# An antibody Fv against a Roseobacteraceae phosphopantetheine attachment site

Target, the phosphopantetheine attachment site: MADTAQLAEKILEFLRDEIDDEDVALDAQTALFSDGLIDSFAMAGLIEFLEEETGKTIAQSDVVLENFDSIEKIVAFLSQD

Starting Fv, numbered sequentially along each chain: VH: QVQLVQSGAEVKKPGSSVKVSCKASGGNFLVQVHSWVRQAPGQGLEWMGWIIPLFGTANYAQKFQGRVIITADESSNTAYMELNSLKSEDTAVYYCAKLQYLRDSDGSARYVMVITIWGQGTMVTVSS VL: DIVLTQTPLSLPVSLGDQASISCRSSQSLEDSSRNSYLHWYLQKPGQSPKLLIYKVSQRASGVPDRFSGSGSGTDFTLKISRVEAEDLGVYFCSQLDPSRGSTFGAGTKLELK

Co-folded model of the target and the binder:
Amino acid sequence: MADTAQLAEKILEFLRDEIDDEDVALDAQTALFSDGLIDSFAMAGLIEFLEEETGKTIAQSDVVLENFDSIEKIVAFLSQD
Amino acid sequence: QVQLVQSGAEVKKPGSSVKVSCKASGGNFLVQVHSWVRQAPGQGLEWMGWIIPLFGTANYAQKFQGRVIITADESSNTAYMELNSLKSEDTAVYYCAKLQYLRDSDGSARYVMVITIWGQGTMVTVSS
Amino acid sequence: DIVLTQTPLSLPVSLGDQASISCRSSQSLEDSSRNSYLHWYLQKPGQSPKLLIYKVSQRASGVPDRFSGSGSGTDFTLKISRVEAEDLGVYFCSQLDPSRGSTFGAGTKLELK
Repeated sequence: MADTAQLAEKILEFLRDEIDDEDVALDAQTALFSDGLIDSFAMAGLIEFLEEETGKTIAQSDVVLENFDSIEKIVAFLSQD
Repeated sequence: QVQLVQSGAEVKKPGSSVKVSCKASGGNFLVQVHSWVRQAPGQGLEWMGWIIPLFGTANYAQKFQGRVIITADESSNTAYMELNSLKSEDTAVYYCAKLQYLRDSDGSARYVMVITIWGQGTMVTVSS
Repeated sequence: DIVLTQTPLSLPVSLGDQASISCRSSQSLEDSSRNSYLHWYLQKPGQSPKLLIYKVSQRASGVPDRFSGSGSGTDFTLKISRVEAEDLGVYFCSQLDPSRGSTFGAGTKLELK
């Protein structure tokens, strides 16, 4: 619980730096790539950031928008065994 | 740590094409941003374009738009740069390189993507 | 296109000298948070370029503290407090913008007098 909340906060901080627009509403369900808030360059950077932050290796087969298109999806994916 | 190994030197005639390969080992190939940069003898560095294999589309420098094709093959973890309609001024060392996400040294969450890992370079000589 | 202009193009030094290299951008490199995305590379003879400084002033891993970067907006400087033989080579400034790509300065050759 504390680990997931901390991870979500770090992801939000990364996204705020990437989006650079305080007026954009950004919550756990906000579609990131499919709604055009971040581009493919930023998505690749996010995944690399996540591997560094968690120490986990993300398999190529798991790099899909269903796992990475919102904070909620990312945290859920990284929290499974 | 990601390592980039490029194909060997090539000698080409004007008007032909060259395709340079860059095999990546380590890391997650799909999300690696692969960039191509060339350097003519005694000259500076010139960015040509990049690709993210996950999305399959490349972004090109305006100077090379229409002559360069950058692709990625996920099954072999290899990126490619093809330069068409070669001219003598295309004689250069061609580097593949990877962008890396780096943090500020003060420990803040601010990050930047910057070219950090370079292949060994591929000399392409265009002469008649 | 963002043009980076380096001065000088050649910088003859003696070992132990302080060295200073300028990079000027045709457009501001700042984002809304006042971060500037200007980087420095060193290329030694026969080698691939190596990242030296990123984001104006951040030293890459393993880079000694005699290297420092400064500047903002359009004007940037790389300084070497005491030049050592291993510092000789060509220095490039570079900018990288995810939406527009990357450009490099023409380079500054740091060489012995």

All structures and binding effects described here were computed, not measured.

## Heavy-chain CDR-H1 and CDR-H2

Heavy-chain V31L with I52V was a predicted loss for binding. In the starting design, Val31 had rested against target Ala44 and Ile47, and Ile52 against target Ser40, Phe41 and Ala44. The mutant could not be placed reliably on the target, so the cause was unclear, and the start remained the parent sequence.

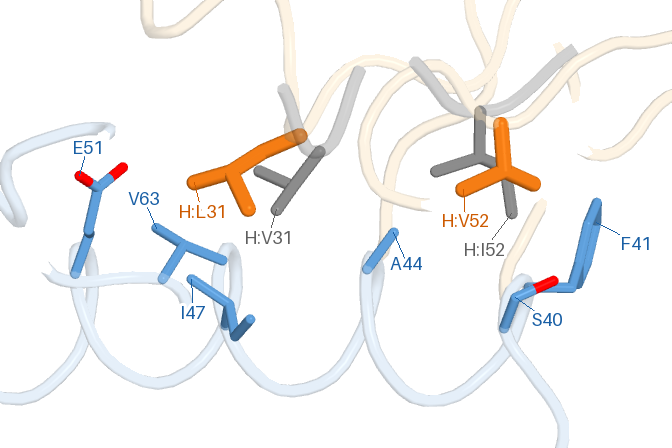
Heavy-chain V31L and I52V near target Ser40, Phe41, Ala44 and Ile47, with old side chains gray, new ones orange and target residues blue. In every panel, a dashed line is a polar contact in that particular model; the description keeps to bonds found in a majority of the models.

## CDR-H3 and the surrounding loops

With heavy-chain Y101L and light-chain S99P, the binder was predicted to hold the target about as tightly. Leu101 kept the tyrosine's packing against target Phe14 and Phe49 and its backbone hydrogen bond to Glu48, suggesting that the ring was dispensable. Light-chain position 99 made no lasting contact either way. Neither mutation was kept.

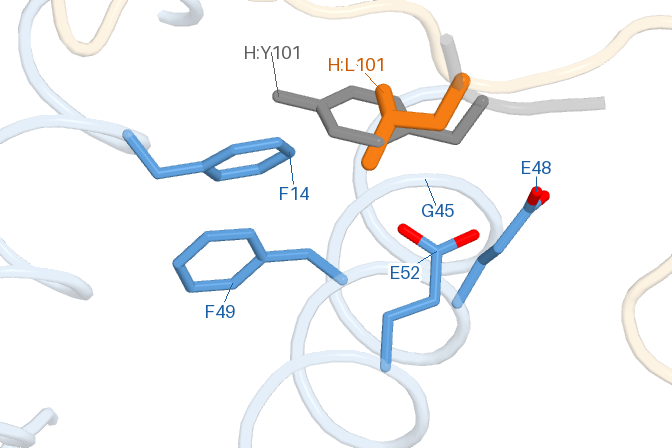
Heavy-chain Y101L beside target Phe14, Glu48 and Phe49.

Heavy-chain Y111F with light-chain Q58N and P98Q was computed to be unfavorable. Tyr111 had lain against target Phe14 and Phe49, and Pro98 against target Phe41, while Gln58 had no steady partner. No trustworthy complex emerged to explain the loss, and all three were dropped.

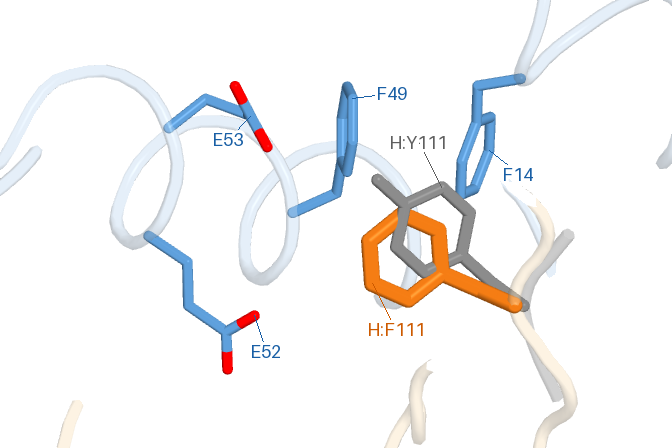
Heavy-chain Y111F near target Phe14, Phe49, Glu52 and Glu53.

Heavy-chain V31L, L54H and Y101L together were a predicted gain and became the parent sequence. Leu31 kept target Ile47 and exchanged Ala44 for Gln60 and Val63. Where Leu54 had only touched target Val63, His54 packed against Gln60 too and hydrogen-bonded to Gln60 and the Val63 backbone. Leu101 behaved as before, while heavy-chain Lys98 lost its salt bridge to target Glu48. The fuller grip around Gln60 plausibly helped, though no single mutation could be credited.

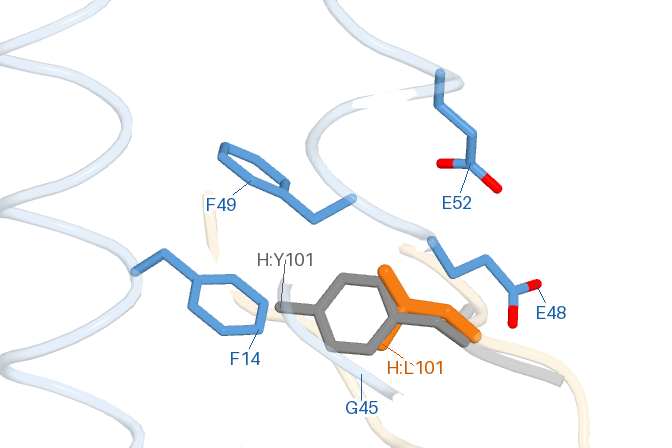
Heavy-chain Y101L among target Phe14, Gly45, Glu48 and Phe49.

## Around the target's acidic helix

With heavy-chain R103Y, modelled binding was about as tight as before, and the parent sequence stayed. Arg103 had formed salt bridges with target Glu52 and Glu53, whereas Tyr103 found no stable contact. The binder also sat differently, so this said little about the value of those bridges.

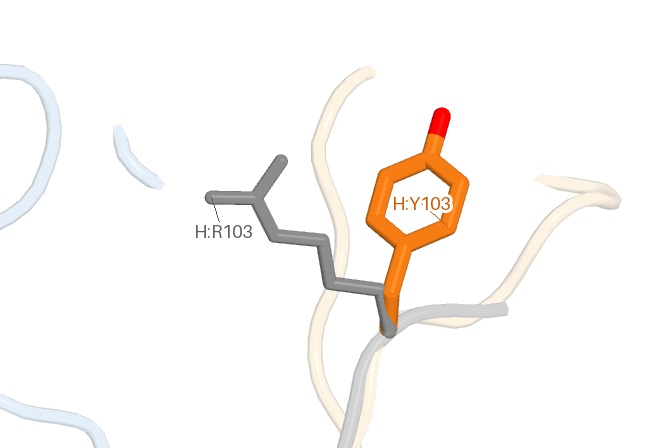
Heavy-chain R103Y, with the old binder laid onto the new pose and no target residue close enough to draw.

Heavy-chain N28H was unfavorable in the prediction and was discarded. Asn28 had hydrogen-bonded to the backbone of target Ile58, and His28 bonded to target Glu51 instead. The small amide perhaps fitted this spot better than a ring.

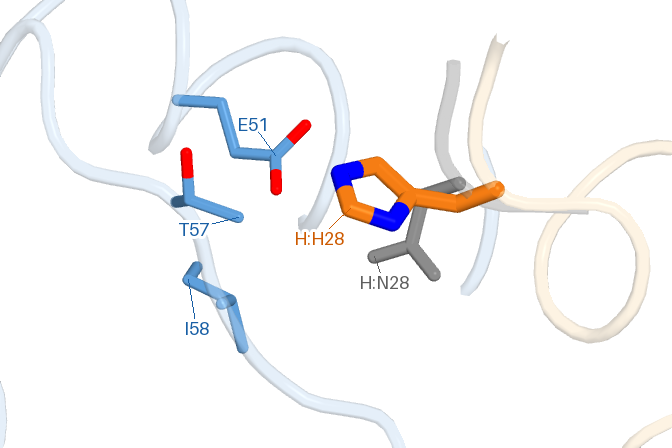
Heavy-chain N28H near target Glu51, Thr57 and Ile58.

Heavy-chain L101I was a computed loss, so leucine stayed. Both isomers contacted target Phe14, Glu48 and Phe49 and made the backbone hydrogen bond to Glu48, leaving the difference unexplained by contacts. Isoleucine branches closer to the backbone, which may have suited the loop less well.

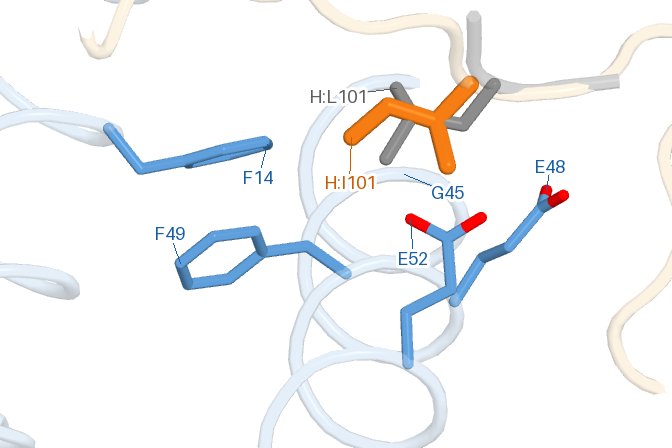
Heavy-chain L101I beside target Phe14, Glu48 and Phe49.

## Along CDR-H3 and its neighbors

With heavy-chain A109Q and R110F, the binder was expected to bind less tightly, and the pair was set aside. Ala109 had touched target Glu13, and Arg110 had formed a salt bridge with Asp17. In a shifted pose, Gln109 only grazed target Val63 and Val64, and Phe110 met Ser61. Heavy-chain Leu31 and His54 lost their packing against target Ile47 and Gln60, respectively. Removing the charge pair may have let the binder slide.

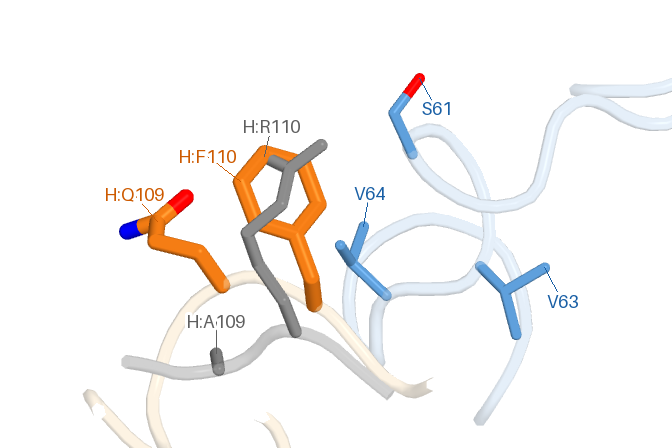
Heavy-chain A109Q and R110F near target Ser61, Val63 and Val64, with the old binder laid onto the new pose.

Heavy-chain Q100I and L101G with light-chain L96Y were predicted to be unfavorable and were not retained. Position 100 just brushed target Glu48 either way. Gly101 preserved the backbone hydrogen bond but gave up all of leucine's packing. That loss possibly outweighed the closer contact of Tyr96 with target Phe41 and a new one between heavy-chain Ala109 and target Phe49.

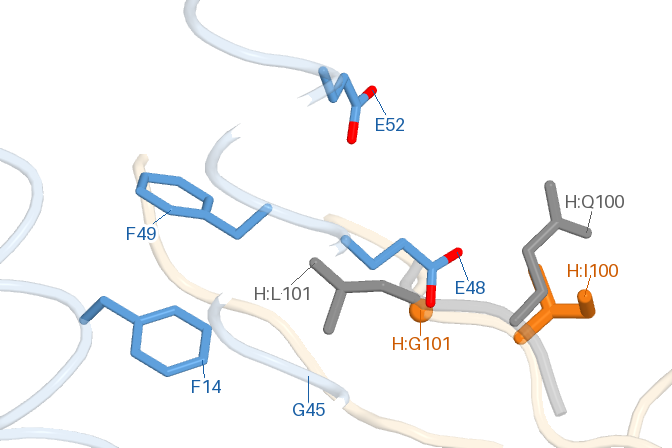
Heavy-chain L101G and Q100I near target Phe14, Glu48 and Phe49.

Heavy-chain G56R, I115L and T116A were a large predicted loss and were rejected. None of the original residues had steadily touched the target, and the mutant had no dependable placement. Contacts offered no explanation, although replacing a glycine or a loop's supporting residues can alter its shape.

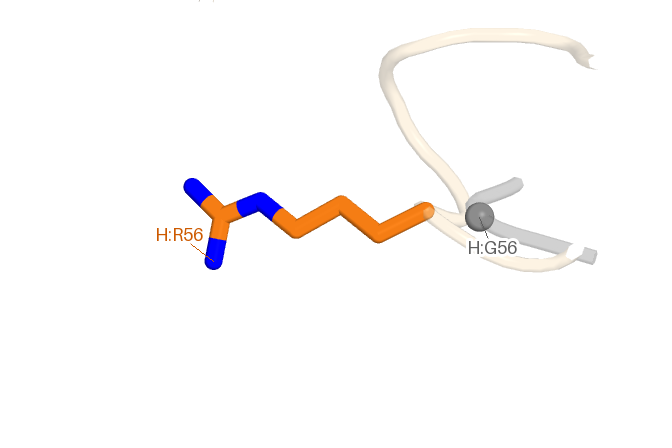
Heavy-chain G56R laid onto the earlier design's pose, with no target residue close enough to draw.

With heavy-chain A109K, the binder was predicted to bind more tightly, and this became the parent sequence. Alanine had packed against target Glu13, while lysine only skimmed Lys10 and Glu13. Light-chain Asp31 also stopped packing against target Asp20. A positive charge plausibly suited this acidic surface, although no salt bridge from Lys109 appeared in this model.

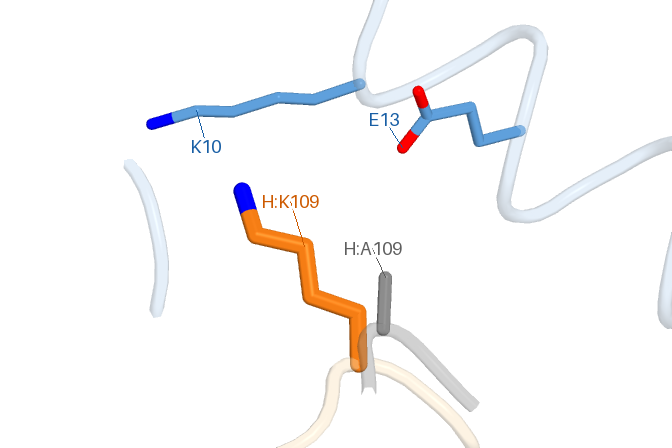
Heavy-chain A109K beside target Lys10 and Glu13.

Heavy-chain L101V with M113T was computed to be strongly unfavorable and was dropped. Leu101 had covered target Phe14, Gly45, Glu48 and Phe49, and Met113 had spanned Phe41 and Gly45. The mutant gave no reliable bound structure. Two shorter, beta-branched side chains may have been unable to fill this largely hydrophobic patch.

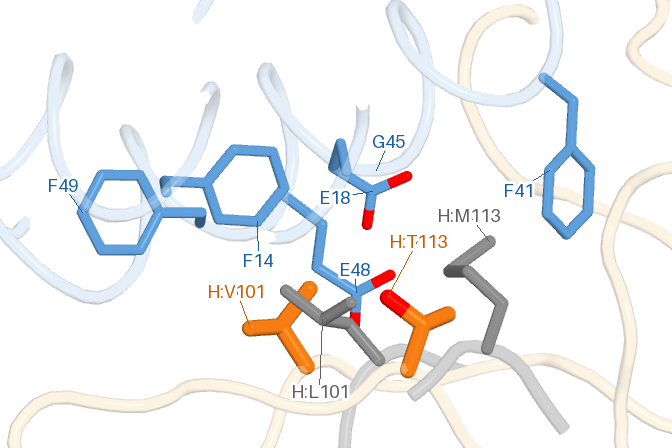
Heavy-chain L101V and M113T near target Phe14, Phe41, Gly45 and Phe49.

## CDR-H1 and the light-chain loops

Heavy-chain Q32R with light-chain N35Y was a modelled gain, and both entered the parent sequence. Gln32 had lacked a steady partner, but Arg32 lay against target Glu48 and formed salt bridges with Glu48 and Glu51. Light-chain position 35 had no stable contact before or after. Heavy-chain Asn28 lost a hydrogen bond to target Glu51, and heavy-chain Arg103 and Tyr111 lost polar contacts with target Glu53. The arginine seemed the likelier contributor, but was never tested alone.

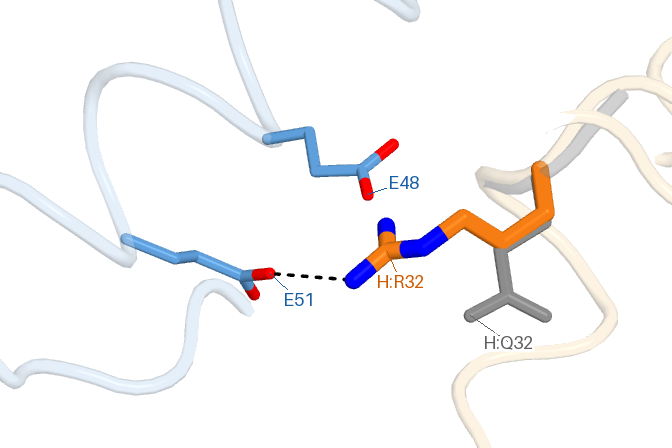
Heavy-chain Q32R beside target Glu48 and Glu51.

With light-chain P98L, predicted binding was far weaker, so proline stayed. Both residues touched target Phe41, but the surrounding contacts changed: heavy-chain Leu99 and Met113 left that ring, while heavy-chain Ile52 and Asn59 met it. Heavy-chain His54 lost its bond to the target Val63 backbone, though heavy-chain Asn28 regained target Glu51. The compact, rigid proline probably helped organize the pocket around Phe41.

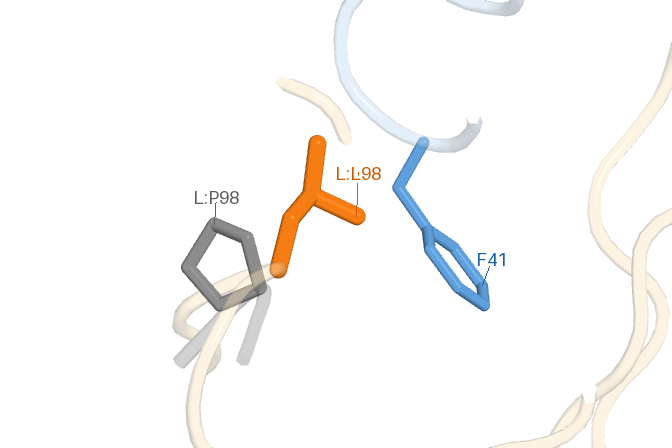
Light-chain P98L beside target Phe41.

Heavy-chain L31Q was unfavorable for computed binding and was not kept. Leucine's packing against target Ile47, Gln60 and Val63 gave way to hydrogen bonds with the Ile58 and Ala59 backbone, and light-chain Leu96 lost target Phe41. Those bonds, even with contacts gained elsewhere, apparently did not repay the lost hydrophobic burial.

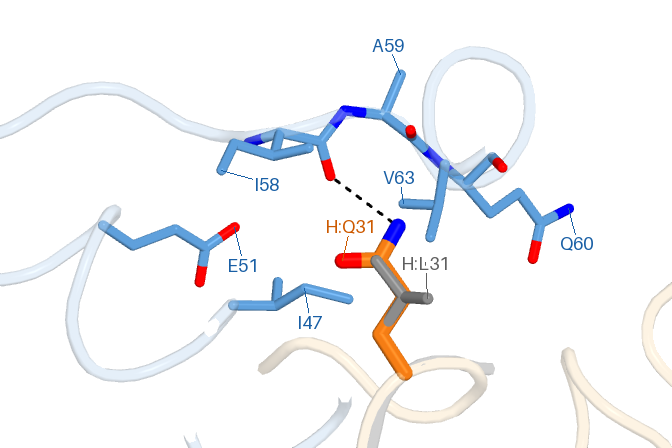
Heavy-chain L31Q among target Ile47, Ile58, Ala59, Gln60 and Val63.

## CDR-H2 and the surface around target Ser40

Heavy-chain I52V was a predicted gain and joined the parent sequence. Valine touched target Ser40 and Ala44 just as isoleucine had, so the contacts did not explain it. The same mutation had fared worse alongside V31L in the starting design, suggesting that its value depended on the surrounding sequence.

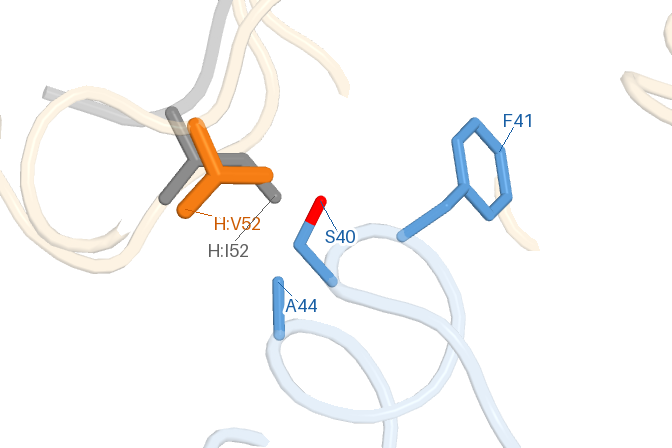
Heavy-chain I52V near target Ser40, Phe41 and Ala44.

With heavy-chain H54Q, F55L and K109Y, the binder was expected to hold less tightly, and the parent sequence stood. Gln54 still engaged target Gln60 but lost Val63, and Leu55 kept target Ser40 and Met43 but lost Phe33. Tyr109 gave up the salt bridge that Lys109 had by then formed with target Glu13. New contacts from light-chain Arg34 and Tyr35 to target Glu18 apparently did not compensate.

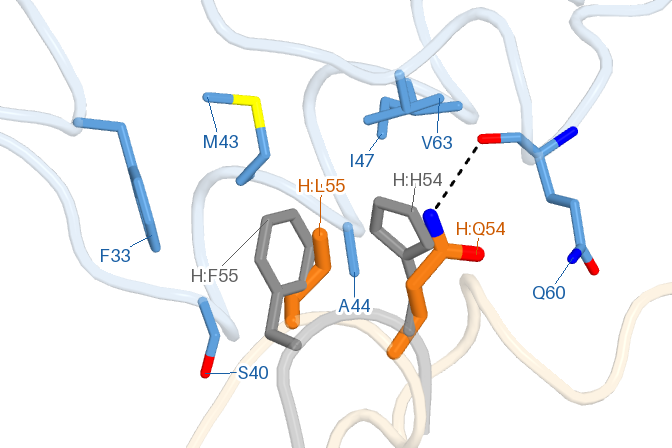
Heavy-chain H54Q and F55L near target Phe33, Ser40, Met43, Gln60 and Val63.

## The whole interface

The best design carried heavy-chain V31L, Q32R, I52V, L54H, Y101L and A109K with light-chain N35Y. Its interface was confidently modelled, and its predicted binding was far better than that of the start.

Its sequence: VH: QVQLVQSGAEVKKPGSSVKVSCKASGGNFLLRVHSWVRQAPGQGLEWMGWIVPHFGTANYAQKFQGRVIITADESSNTAYMELNSLKSEDTAVYYCAKLQLLRDSDGSKRYVMVITIWGQGTMVTVSS VL: DIVLTQTPLSLPVSLGDQASISCRSSQSLEDSSRYSYLHWYLQKPGQSPKLLIYKVSQRASGVPDRFSGSGSGTDFTLKISRVEAEDLGVYFCSQLDPSRGSTFGAGTKLELK

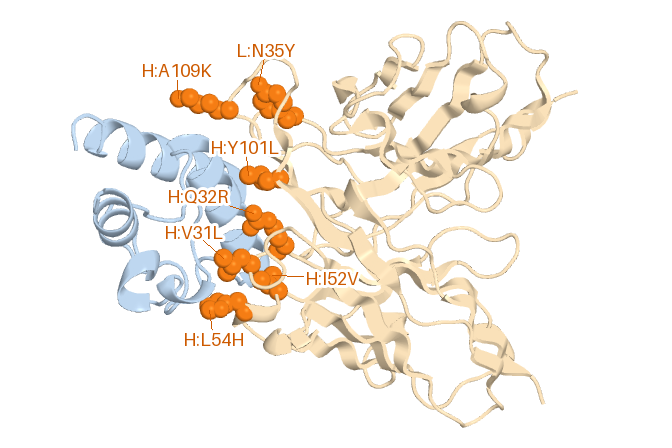
The final complex, with the target pale blue, the binder pale orange and side chains that differ from the start as orange spheres.

The predictions favored a closely fitted hydrophobic center. Target Phe41 was enclosed by heavy-chain Val33, Trp50, Leu99 and Met113 and light-chain Leu96 and Pro98. Target Phe14 and Phe49 took heavy-chain Tyr111 and either leucine or tyrosine at 101. Elsewhere on the heavy chain, the preferred set was leucine at 31 against target Ile47, a small valine at 52, a hydrogen-bonding histidine at 54 by target Gln60 and Val63, and phenylalanine at 55 reaching target Phe33.

Around that center, the models favored positive charge, with heavy-chain Arg32 facing target Glu48 and Glu51, and heavy-chain Lys109 and Arg110 facing target Glu13 and Asp17. The clearest things to avoid, each predicted to weaken binding on its own, were histidine at heavy-chain 28, polar glutamine at 31, beta-branched isoleucine at 101 and, above all, leucine in place of light-chain Pro98.